# Substitutions in a minibinder against the phosphatase CheX

Target, the CheY-P phosphatase CheX from Spirochaetota: MKAEWINPFISNAIEVFEQMANIKLEKTNLSLREDPTPSNDISIIVGIAGFIQGQVVYSLKDHTAQRIAQALAPKSTMVIDNAFVESSIAEVANIITGRTTIQLSGQDKILHITPPTIIIGKEYSISFVRLKTIAVNLASRFGTIEVNIAIKEGEI

Starting minibinder, 68 residues: RRFYPVSFKLSPKELEEFLKNTKDSEKEEFDVSEPFYDPSTDRPESFDFRIILVKDGDKIKIIFDVLQ

Backbone model:
Amino acid sequence: MKAEWINPFISNAIEVFEQMANIKLEKTNLSLREDPTPSNDISIIVGIAGFIQGQVVYSLKDHTAQRIAQALAPKSTMVIDNAFVESSIAEVANIITGRTTIQLSGQDKILHITPPTIIIGKEYSISFVRLKTIAVNLASRFGTIEVNIAIKEGEI
Amino acid sequence: RRFYPVSFKLSPKELEEFLKNTKDSEKEEFDVSEPFYDPSTDRPESFDFRIILVKDGDKIKIIFDVLQ
Repeated sequence: MKAEWINPFISNAIEVFEQMANIKLEKTNLSLREDPTPSNDISIIVGIAGFIQGQVVYSLKDHTAQRIAQALAPKSTMVIDNAFVESSIAEVANIITGRTTIQLSGQDKILHITPPTIIIGKEYSISFVRLKTIAVNLASRFGTIEVNIAIKEGEI
Repeated sequence: RRFYPVSFKLSPKELEEFLKNTKDSEKEEFDVSEPFYDPSTDRPESFDFRIILVKDGDKIKIIFDVLQ
């Protein structure tokens, strides 16, 4: 798993959170995991296919997700319910992953992403088929966003 | 429309029901086909993936797999 594939996820995550919500993110930890365990209440999975294959998982606690969704919401928004929070975090995950894959694909390479998959609960872990995961903690004023990246060279 | 992102979602209720109704180390699989429209080709496409839930004691291992 190449640093040139990982670093754009980190930089785009930082940029997107700052641009869309005025939330500053700082990388506080980066580690390699054999078996990623979500430490958080909500996870968003985006799959990647093409010359790179795998997934990225964005995980965070309920409180952190609620505060981020509030920061994303237009000021006229009257209802911040669970569905709005989930949709807001899924949209951000989609934007980060989409920007990253466009950056990696350039002119001649093919990359596609899945629609976001939303997992909510406390007693689960997420993995991609027998791949090691790079786990990156991004600290915000509202809590940590954990970005888990499991990618390899694809067939295309 | 240029993008039709559709979420697949697992909630605490669905995960709890899986844990209740499934024997340890058994699994449940979901094959998901998500349509999308590529305006550059002006045709419908689909993105296929598989989600596998595996019971691991009182926890769930979730495996995500992008299908070709």

The site is mostly β-sheet. Binder strand 1 pairs through its backbone with target Ile118 and Ile120, and binder strand 4 with target Glu123, Ser125 and Ser127. Binder strands 2 and 3 reach target Ala49, Thr114 and Pro115, while binder Lys9 forms a salt bridge with target Glu86.

All structures and binding effects described here are computed, and none is measured. Substitutions always refer to the binder, and each mutant is compared with the parent, the best design up to that point.

## The paired strands and the sheet between them

F8W+E34K+F47L+I51L is predicted to weaken binding. Binder Trp8 keeps the backbone hydrogen bond to target Ile118 but loses the contact Phe8 made with target Thr117, and Leu51 gives up a marginal contact with the same threonine. Leu47 still meets target Ala49 and Thr114, while Lys34 adds hydrogen bonds to target Pro115, Pro116 and Thr117. Those bonds may not repay the lost packing, though no substitution is isolated.

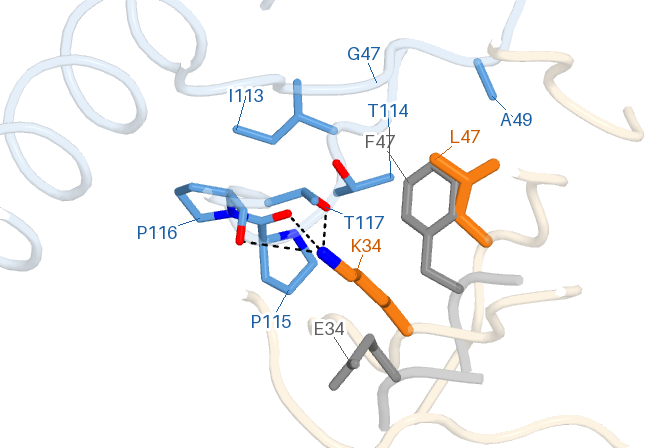
F47L and E34K near target Ala49, Thr114, Pro115 and Thr117, with old side chains in gray, new ones in orange and target residues in blue. Only one of the repeated predictions is pictured each time, with dashes for its possible hydrogen bonds; a bond that most other predictions lack is treated as absent in the text.

F8W+F64K is predicted to weaken binding sharply, and the mutant cannot be placed reliably on the target. In the parent, binder Phe64 on strand 4 rests against target Ile45, Gly47 and Gln55. Lysine would bring a charge to this partly nonpolar patch, a plausible cost, although Trp8 may contribute.

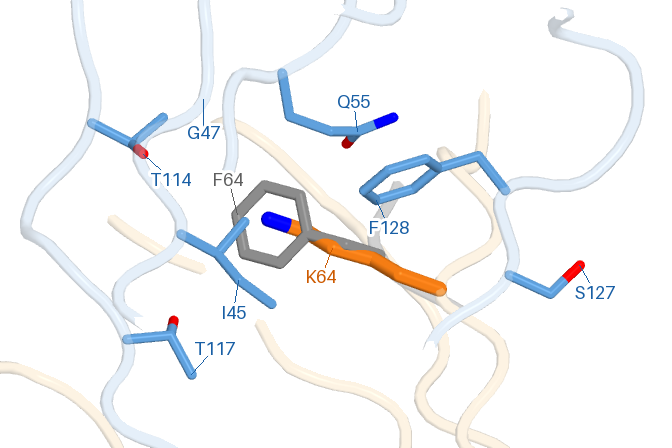
F64K with target Ile45, Gly47, Gln55 and Ser127.

L10E alone causes a large predicted loss of binding and leaves the complex uncertain. Binder Leu10 lies against target Ile119 while its backbone bonds to Ile118 and Ile120. Glutamate has the same backbone groups, so the likely problem is burying a carboxylate where leucine offered a hydrocarbon surface.

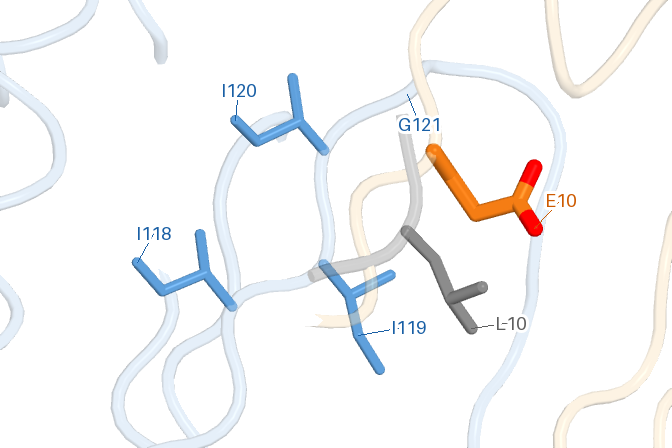
L10E beside target Ile118, Ile119 and Ile120.

For F8V+S11F+P12L+I60F, predicted binding is much weaker, with no dependable binding mode. The substitutions affect both paired strands: binder Phe8 meets target Thr117, Ser11 and Pro12 lie by target Ile120, and Ile60 contacts target Tyr124. Larger side chains at 11, 12 and 60 could crowd the pairing, but their effects cannot be separated.

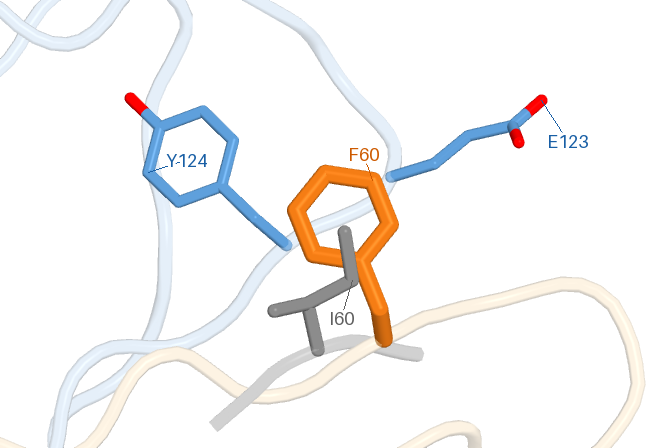
I60F next to target Glu123 and Tyr124.

F8L+K9R+F49D+F64L is predicted to weaken binding. Binder Leu8 preserves the contacts of Phe8, and Arg9 keeps the salt bridge to target Glu86 but no longer leans on Ile118. Asp49 only grazes target Thr114, which the phenylalanine covered. Leu64 leaves target Gly47, reaches Ile126 and Phe128, and adds a backbone bond to Val129. Reduced nonpolar contact at binder positions 9 and 49 may outweigh these gains.

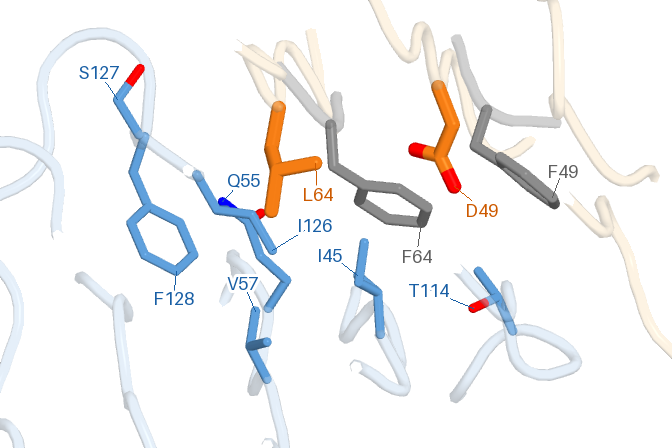
F64L and F49D among target Ile45, Gln55, Thr114, Ile126 and Phe128.

## Strands 2 and 3 and the N-terminal loop

I51E is predicted to weaken binding severely, and no convincing complex emerges. Binder Ile51 on strand 3 only brushes target Thr117, so lost contact explains little. A charge here may be poorly solvated, or may disturb the binder's own sheet.

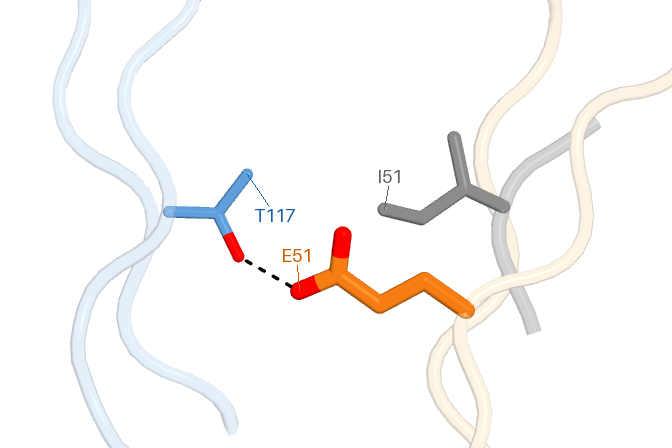
I51E near target Thr117.

With L10W+F64N, predicted binding falls steeply and the binder's placement is unresolved. Tryptophan is much bulkier than the leucine facing target Ile119, and asparagine trades the ring over target Ile45 and Gly47 for a small polar amide. Either mismatch could be responsible.

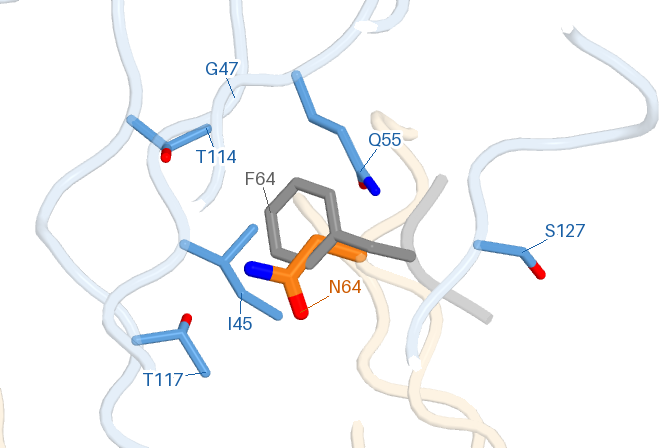
F64N, overlaid on the parent's pose, with target Ile45, Gly47 and Gln55.

F47E is predicted to weaken binding. Binder Phe47 on strand 3 covers target Ala49 and Thr114, whereas Glu47 keeps Ala49 and exchanges Thr114 for His112. Binder Ile51 and Val66 gain contacts with target Thr117 and Phe128, without making up the difference. The methyl groups of alanine and threonine probably suit a nonpolar partner better.

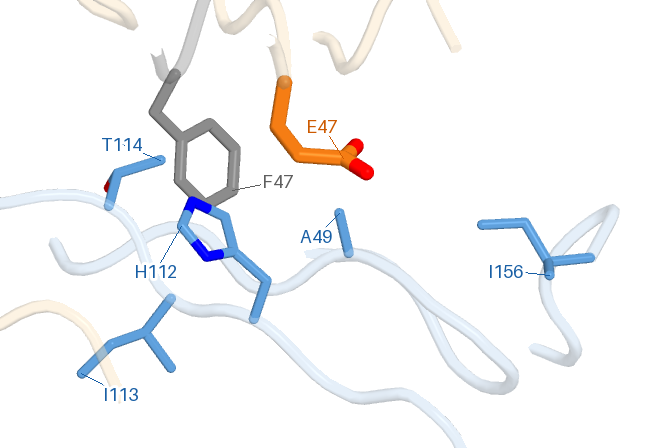
F47E near target Ala49, His112 and Thr114.

P5T+E45M is predicted to strengthen binding, and this mutant becomes the parent. In the N-terminal loop, binder Pro5 only skims target Pro115 and Pro116, while Thr5 settles against Pro115. Neither glutamate nor methionine at binder position 45 contacts the target consistently. A less constrained loop may fit better, or methionine may help indirectly; the pair does not distinguish these possibilities.

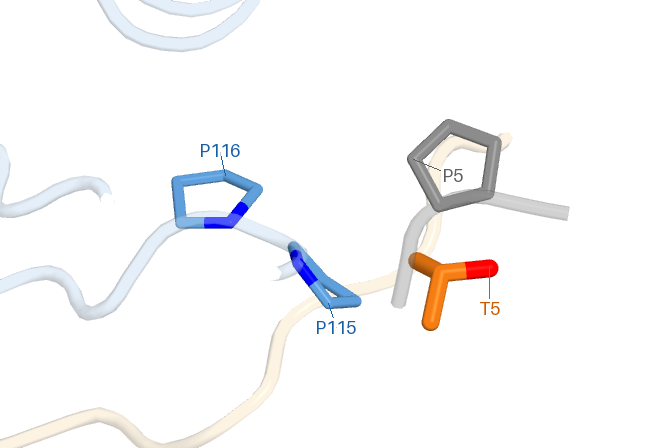
P5T beside target Pro115 and Pro116.

Predicted binding weakens greatly with E34D+F36L. On binder strand 2, Glu34 lies against target Thr114 and Pro115, and Phe36 against Ala49 and His112. Both smaller replacements lose these contacts, and binder Ser7 loses its hydrogen bond to the target Pro115 backbone. Despite new contacts from binder Met45, Phe49 and Phe64, the result suggests that strand 2 needs side chains with enough reach.

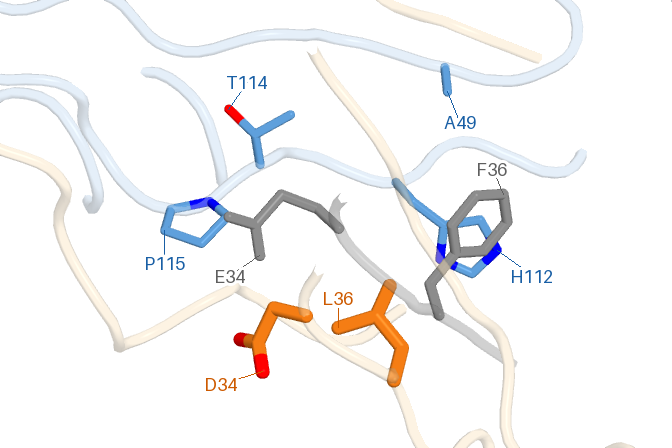
E34D and F36L with target Ala49, His112, Thr114 and Pro115.

## Around target Pro115 to Phe128

L10Y+K59M is predicted to weaken binding drastically, leaving no trustworthy pose. Binder Lys59 has only slight contact with target Glu123, which makes the replacement of Leu10 the likelier cause. As with tryptophan, a large ring may not fit beside target Ile119 while the strands remain paired.

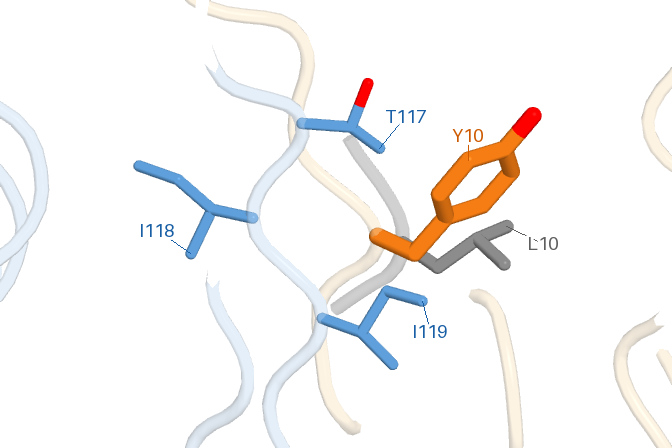
L10Y beside target Thr117, Ile118 and Ile119.

L15V+P39N+K59P+I62V also brings a large predicted loss. Binder Val62 keeps its backbone bonds and its contact with target Tyr124 but, one carbon smaller than isoleucine, no longer reaches Ile119. Val15 loses light contacts with target Ile120, Gly121 and Tyr124, and position 39 stays clear of the target. Binder Pro59 gains contact with target Glu123 and Tyr124, and Ile60 with Tyr124. Poorer packing around Ile119 is one possible cause, and strain from proline in strand 4 another.

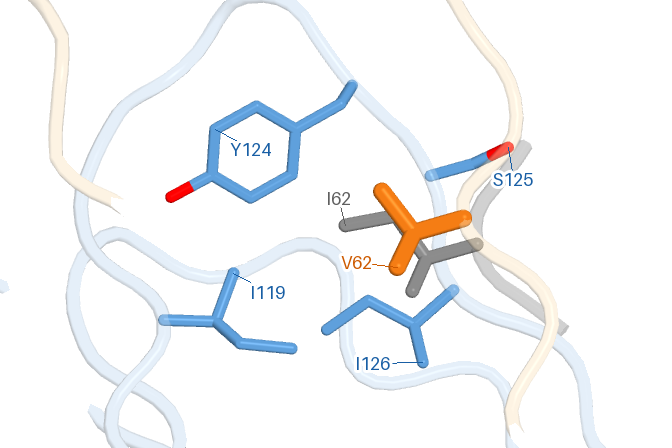
I62V among target Ile119, Tyr124, Ser125 and Ile126.

S7A+P39E leaves predicted binding essentially unchanged, so the parent stays. Without a hydroxyl, binder Ala7 cannot hydrogen-bond to the target Pro115 backbone, but it still touches that proline and keeps its backbone bond to Pro116. Glu39 stays away from the target. The serine's side-chain bond appears dispensable.

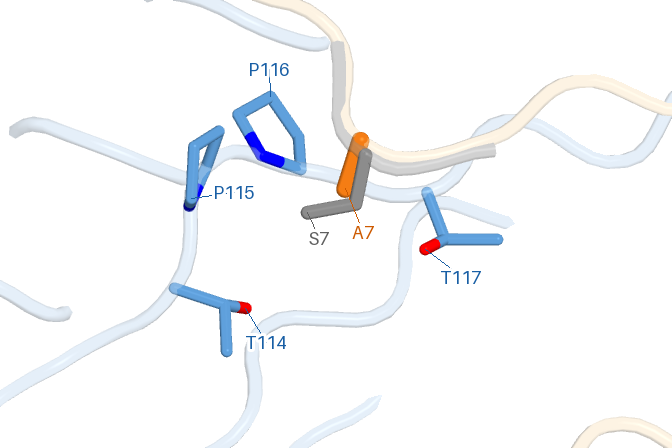
S7A next to target Pro115 and Pro116.

F64Y is predicted to strengthen binding and is carried forward. Like the parent's phenylalanine, binder Tyr64 lies against target Ile45, Gln55 and Phe128 and bonds through its backbone to Ser127. A distant salt bridge also appears between binder Arg2 and target Glu91. Keeping the ring preserves the packing, but the local contacts do not explain why the hydroxyl helps.

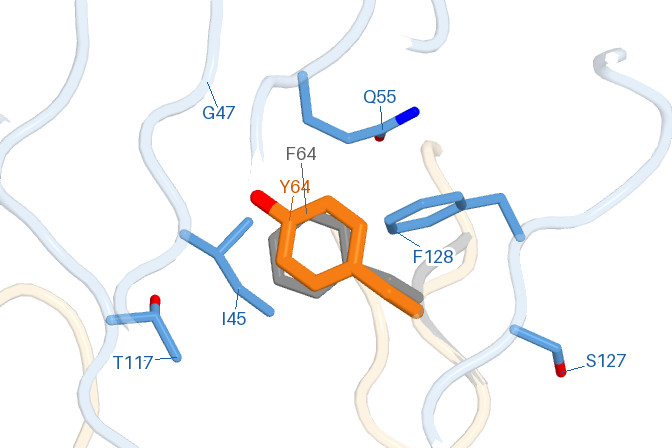
F64Y with target Ile45, Gln55, Ser127 and Phe128.

F8V+I60V makes little difference to predicted binding and is not kept. Binder Val8 retains contact with target Thr117, and both valines maintain the backbone pairing, as suits a residue that favors strands. Elsewhere, binder Tyr4, Leu15 and Phe47 gain contacts while Arg2, Ser7 and Glu34 lose some. This tolerance suggests that F8V was not the main problem in F8V+S11F+P12L+I60F.

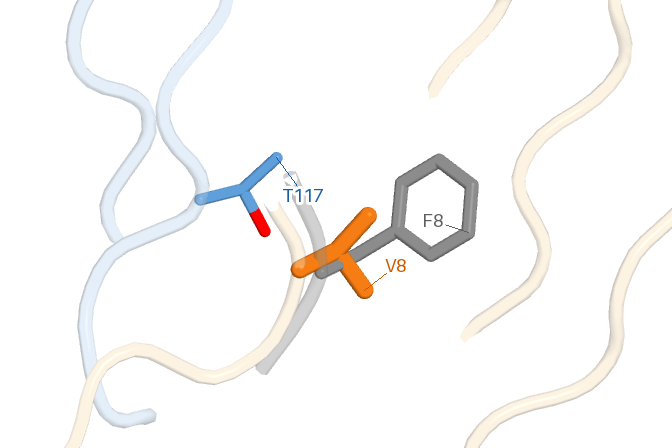
F8V beside target Thr117.

## The loops and the rim of the site

F3L+Y4R+F36Y+T41E is predicted to strengthen binding, giving a new parent. Binder Tyr36 keeps the phenylalanine's contacts with target Ala49 and His112, and nearby Asp38 now also lies against His112. Arg4 gives up the contacts Tyr4 made with target Ser87, Ala90, Pro116 and Ile118, and binder Arg2 loses its salt bridge. Positions 3 and 41 remain off the interface. A better fit around His112 could account for the gain, but no single substitution can be credited.

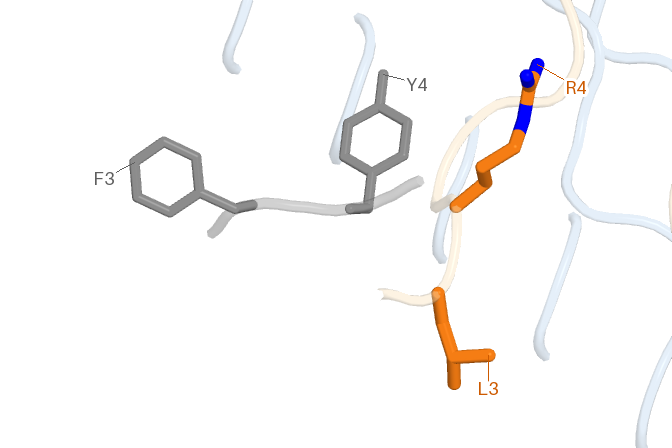
Y4R and F3L, with the old binder overlaid on the new pose and no target residue close enough to draw.

L10N+E34L+D38N+D58I is predicted to weaken binding markedly, and the complex cannot be modelled with confidence. Asn10 would put a polar amide against target Ile119. The mutant also replaces binder Glu34, beside target Thr114 and Pro115; Asp38, hydrogen-bonded to His112; and Asp58, at the fringe of Glu123. Losing Leu10 fits the earlier pattern, though the others may add to the cost.

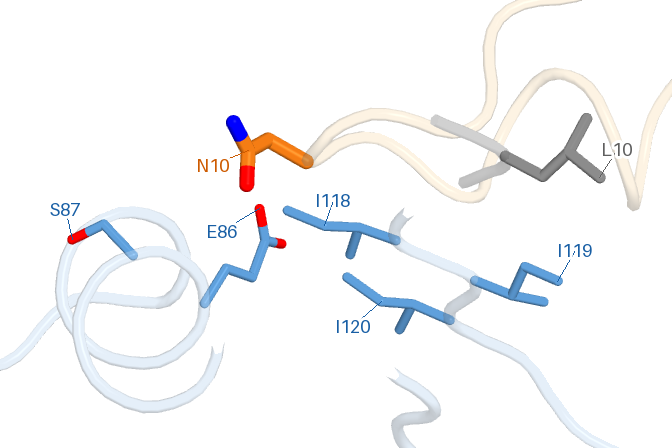
L10N, overlaid on the parent's pose, near target Ile118, Ile119 and Ile120.

V66N has no clear effect on predicted binding and is not adopted. At the end of strand 4, binder Val66 sits lightly against target Gln53, Gly54 and Gln55, and Asn66 just as lightly against Gly54, Gln55 and Arg130. Binder Tyr64 gains a backbone bond to target Val129, and Asp65 a salt bridge with Arg130, without net benefit. This edge is probably exposed enough to accept either side chain.

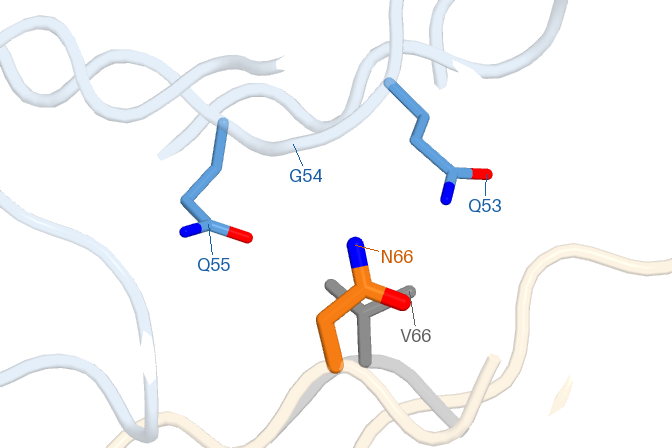
V66N near target Gln53, Gly54 and Gln55.

## What CheX wants from a binder

The best design overall carries F3L+Y4R+P5T+F36Y+T41E+E45M+F64Y. It has a confidently modelled interface and is predicted to bind much more strongly than the starting design.

Final sequence: RRLRTVSFKLSPKELEEFLKNTKDSEKEEFDVSEPYYDPSEDRPMSFDFRIILVKDGDKIKIIYDVLQ

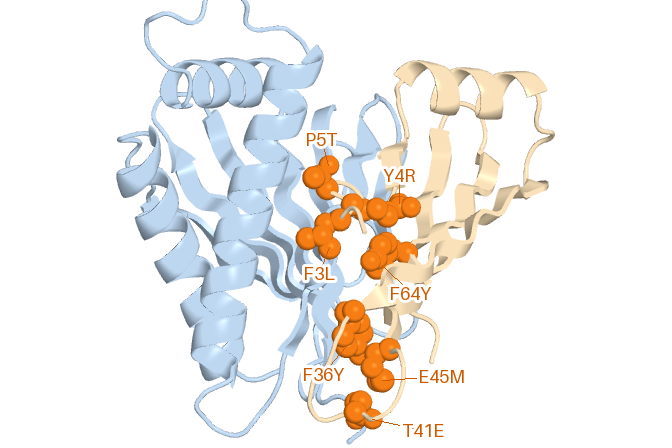
The final complex, with the target in pale blue, the binder in pale orange and side chains that differ from the start as orange spheres.

The predictions favor a binder that pairs strands with target Ile118 to Ile120 and Glu123 to Ser127, and fills the space between with nonpolar side chains. Binder Leu10 and Ile62 both meet target Ile119. Every mutant that replaces Leu10 fares far worse, although only glutamate is tested alone. Position 64 favors an aromatic ring, with tyrosine ahead of phenylalanine, against target Ile45, Gln55 and Phe128.

Toward target Ala49, His112, Thr114 and Pro115, the predictions favor phenylalanine over glutamate at binder position 47, an aromatic residue at 36 and a side chain with the reach of Glu34. The final design also uses polar contacts from binder Lys9 to target Glu86 and from Asp38 to His112, though neither is tested alone. Binder positions 7, 39 and 66 tolerate some change, and 8 and 60 accept valine.

The predictions argue against acidic residues at binder positions 10, 47 and 51. Less directly, they discourage large rings at 10, lysine or asparagine at 64, and shortening 34, 36 or 62. Extra hydrogen bonds or salt bridges at the rim do not reliably improve predicted binding, so the nonpolar fit between the paired strands comes first.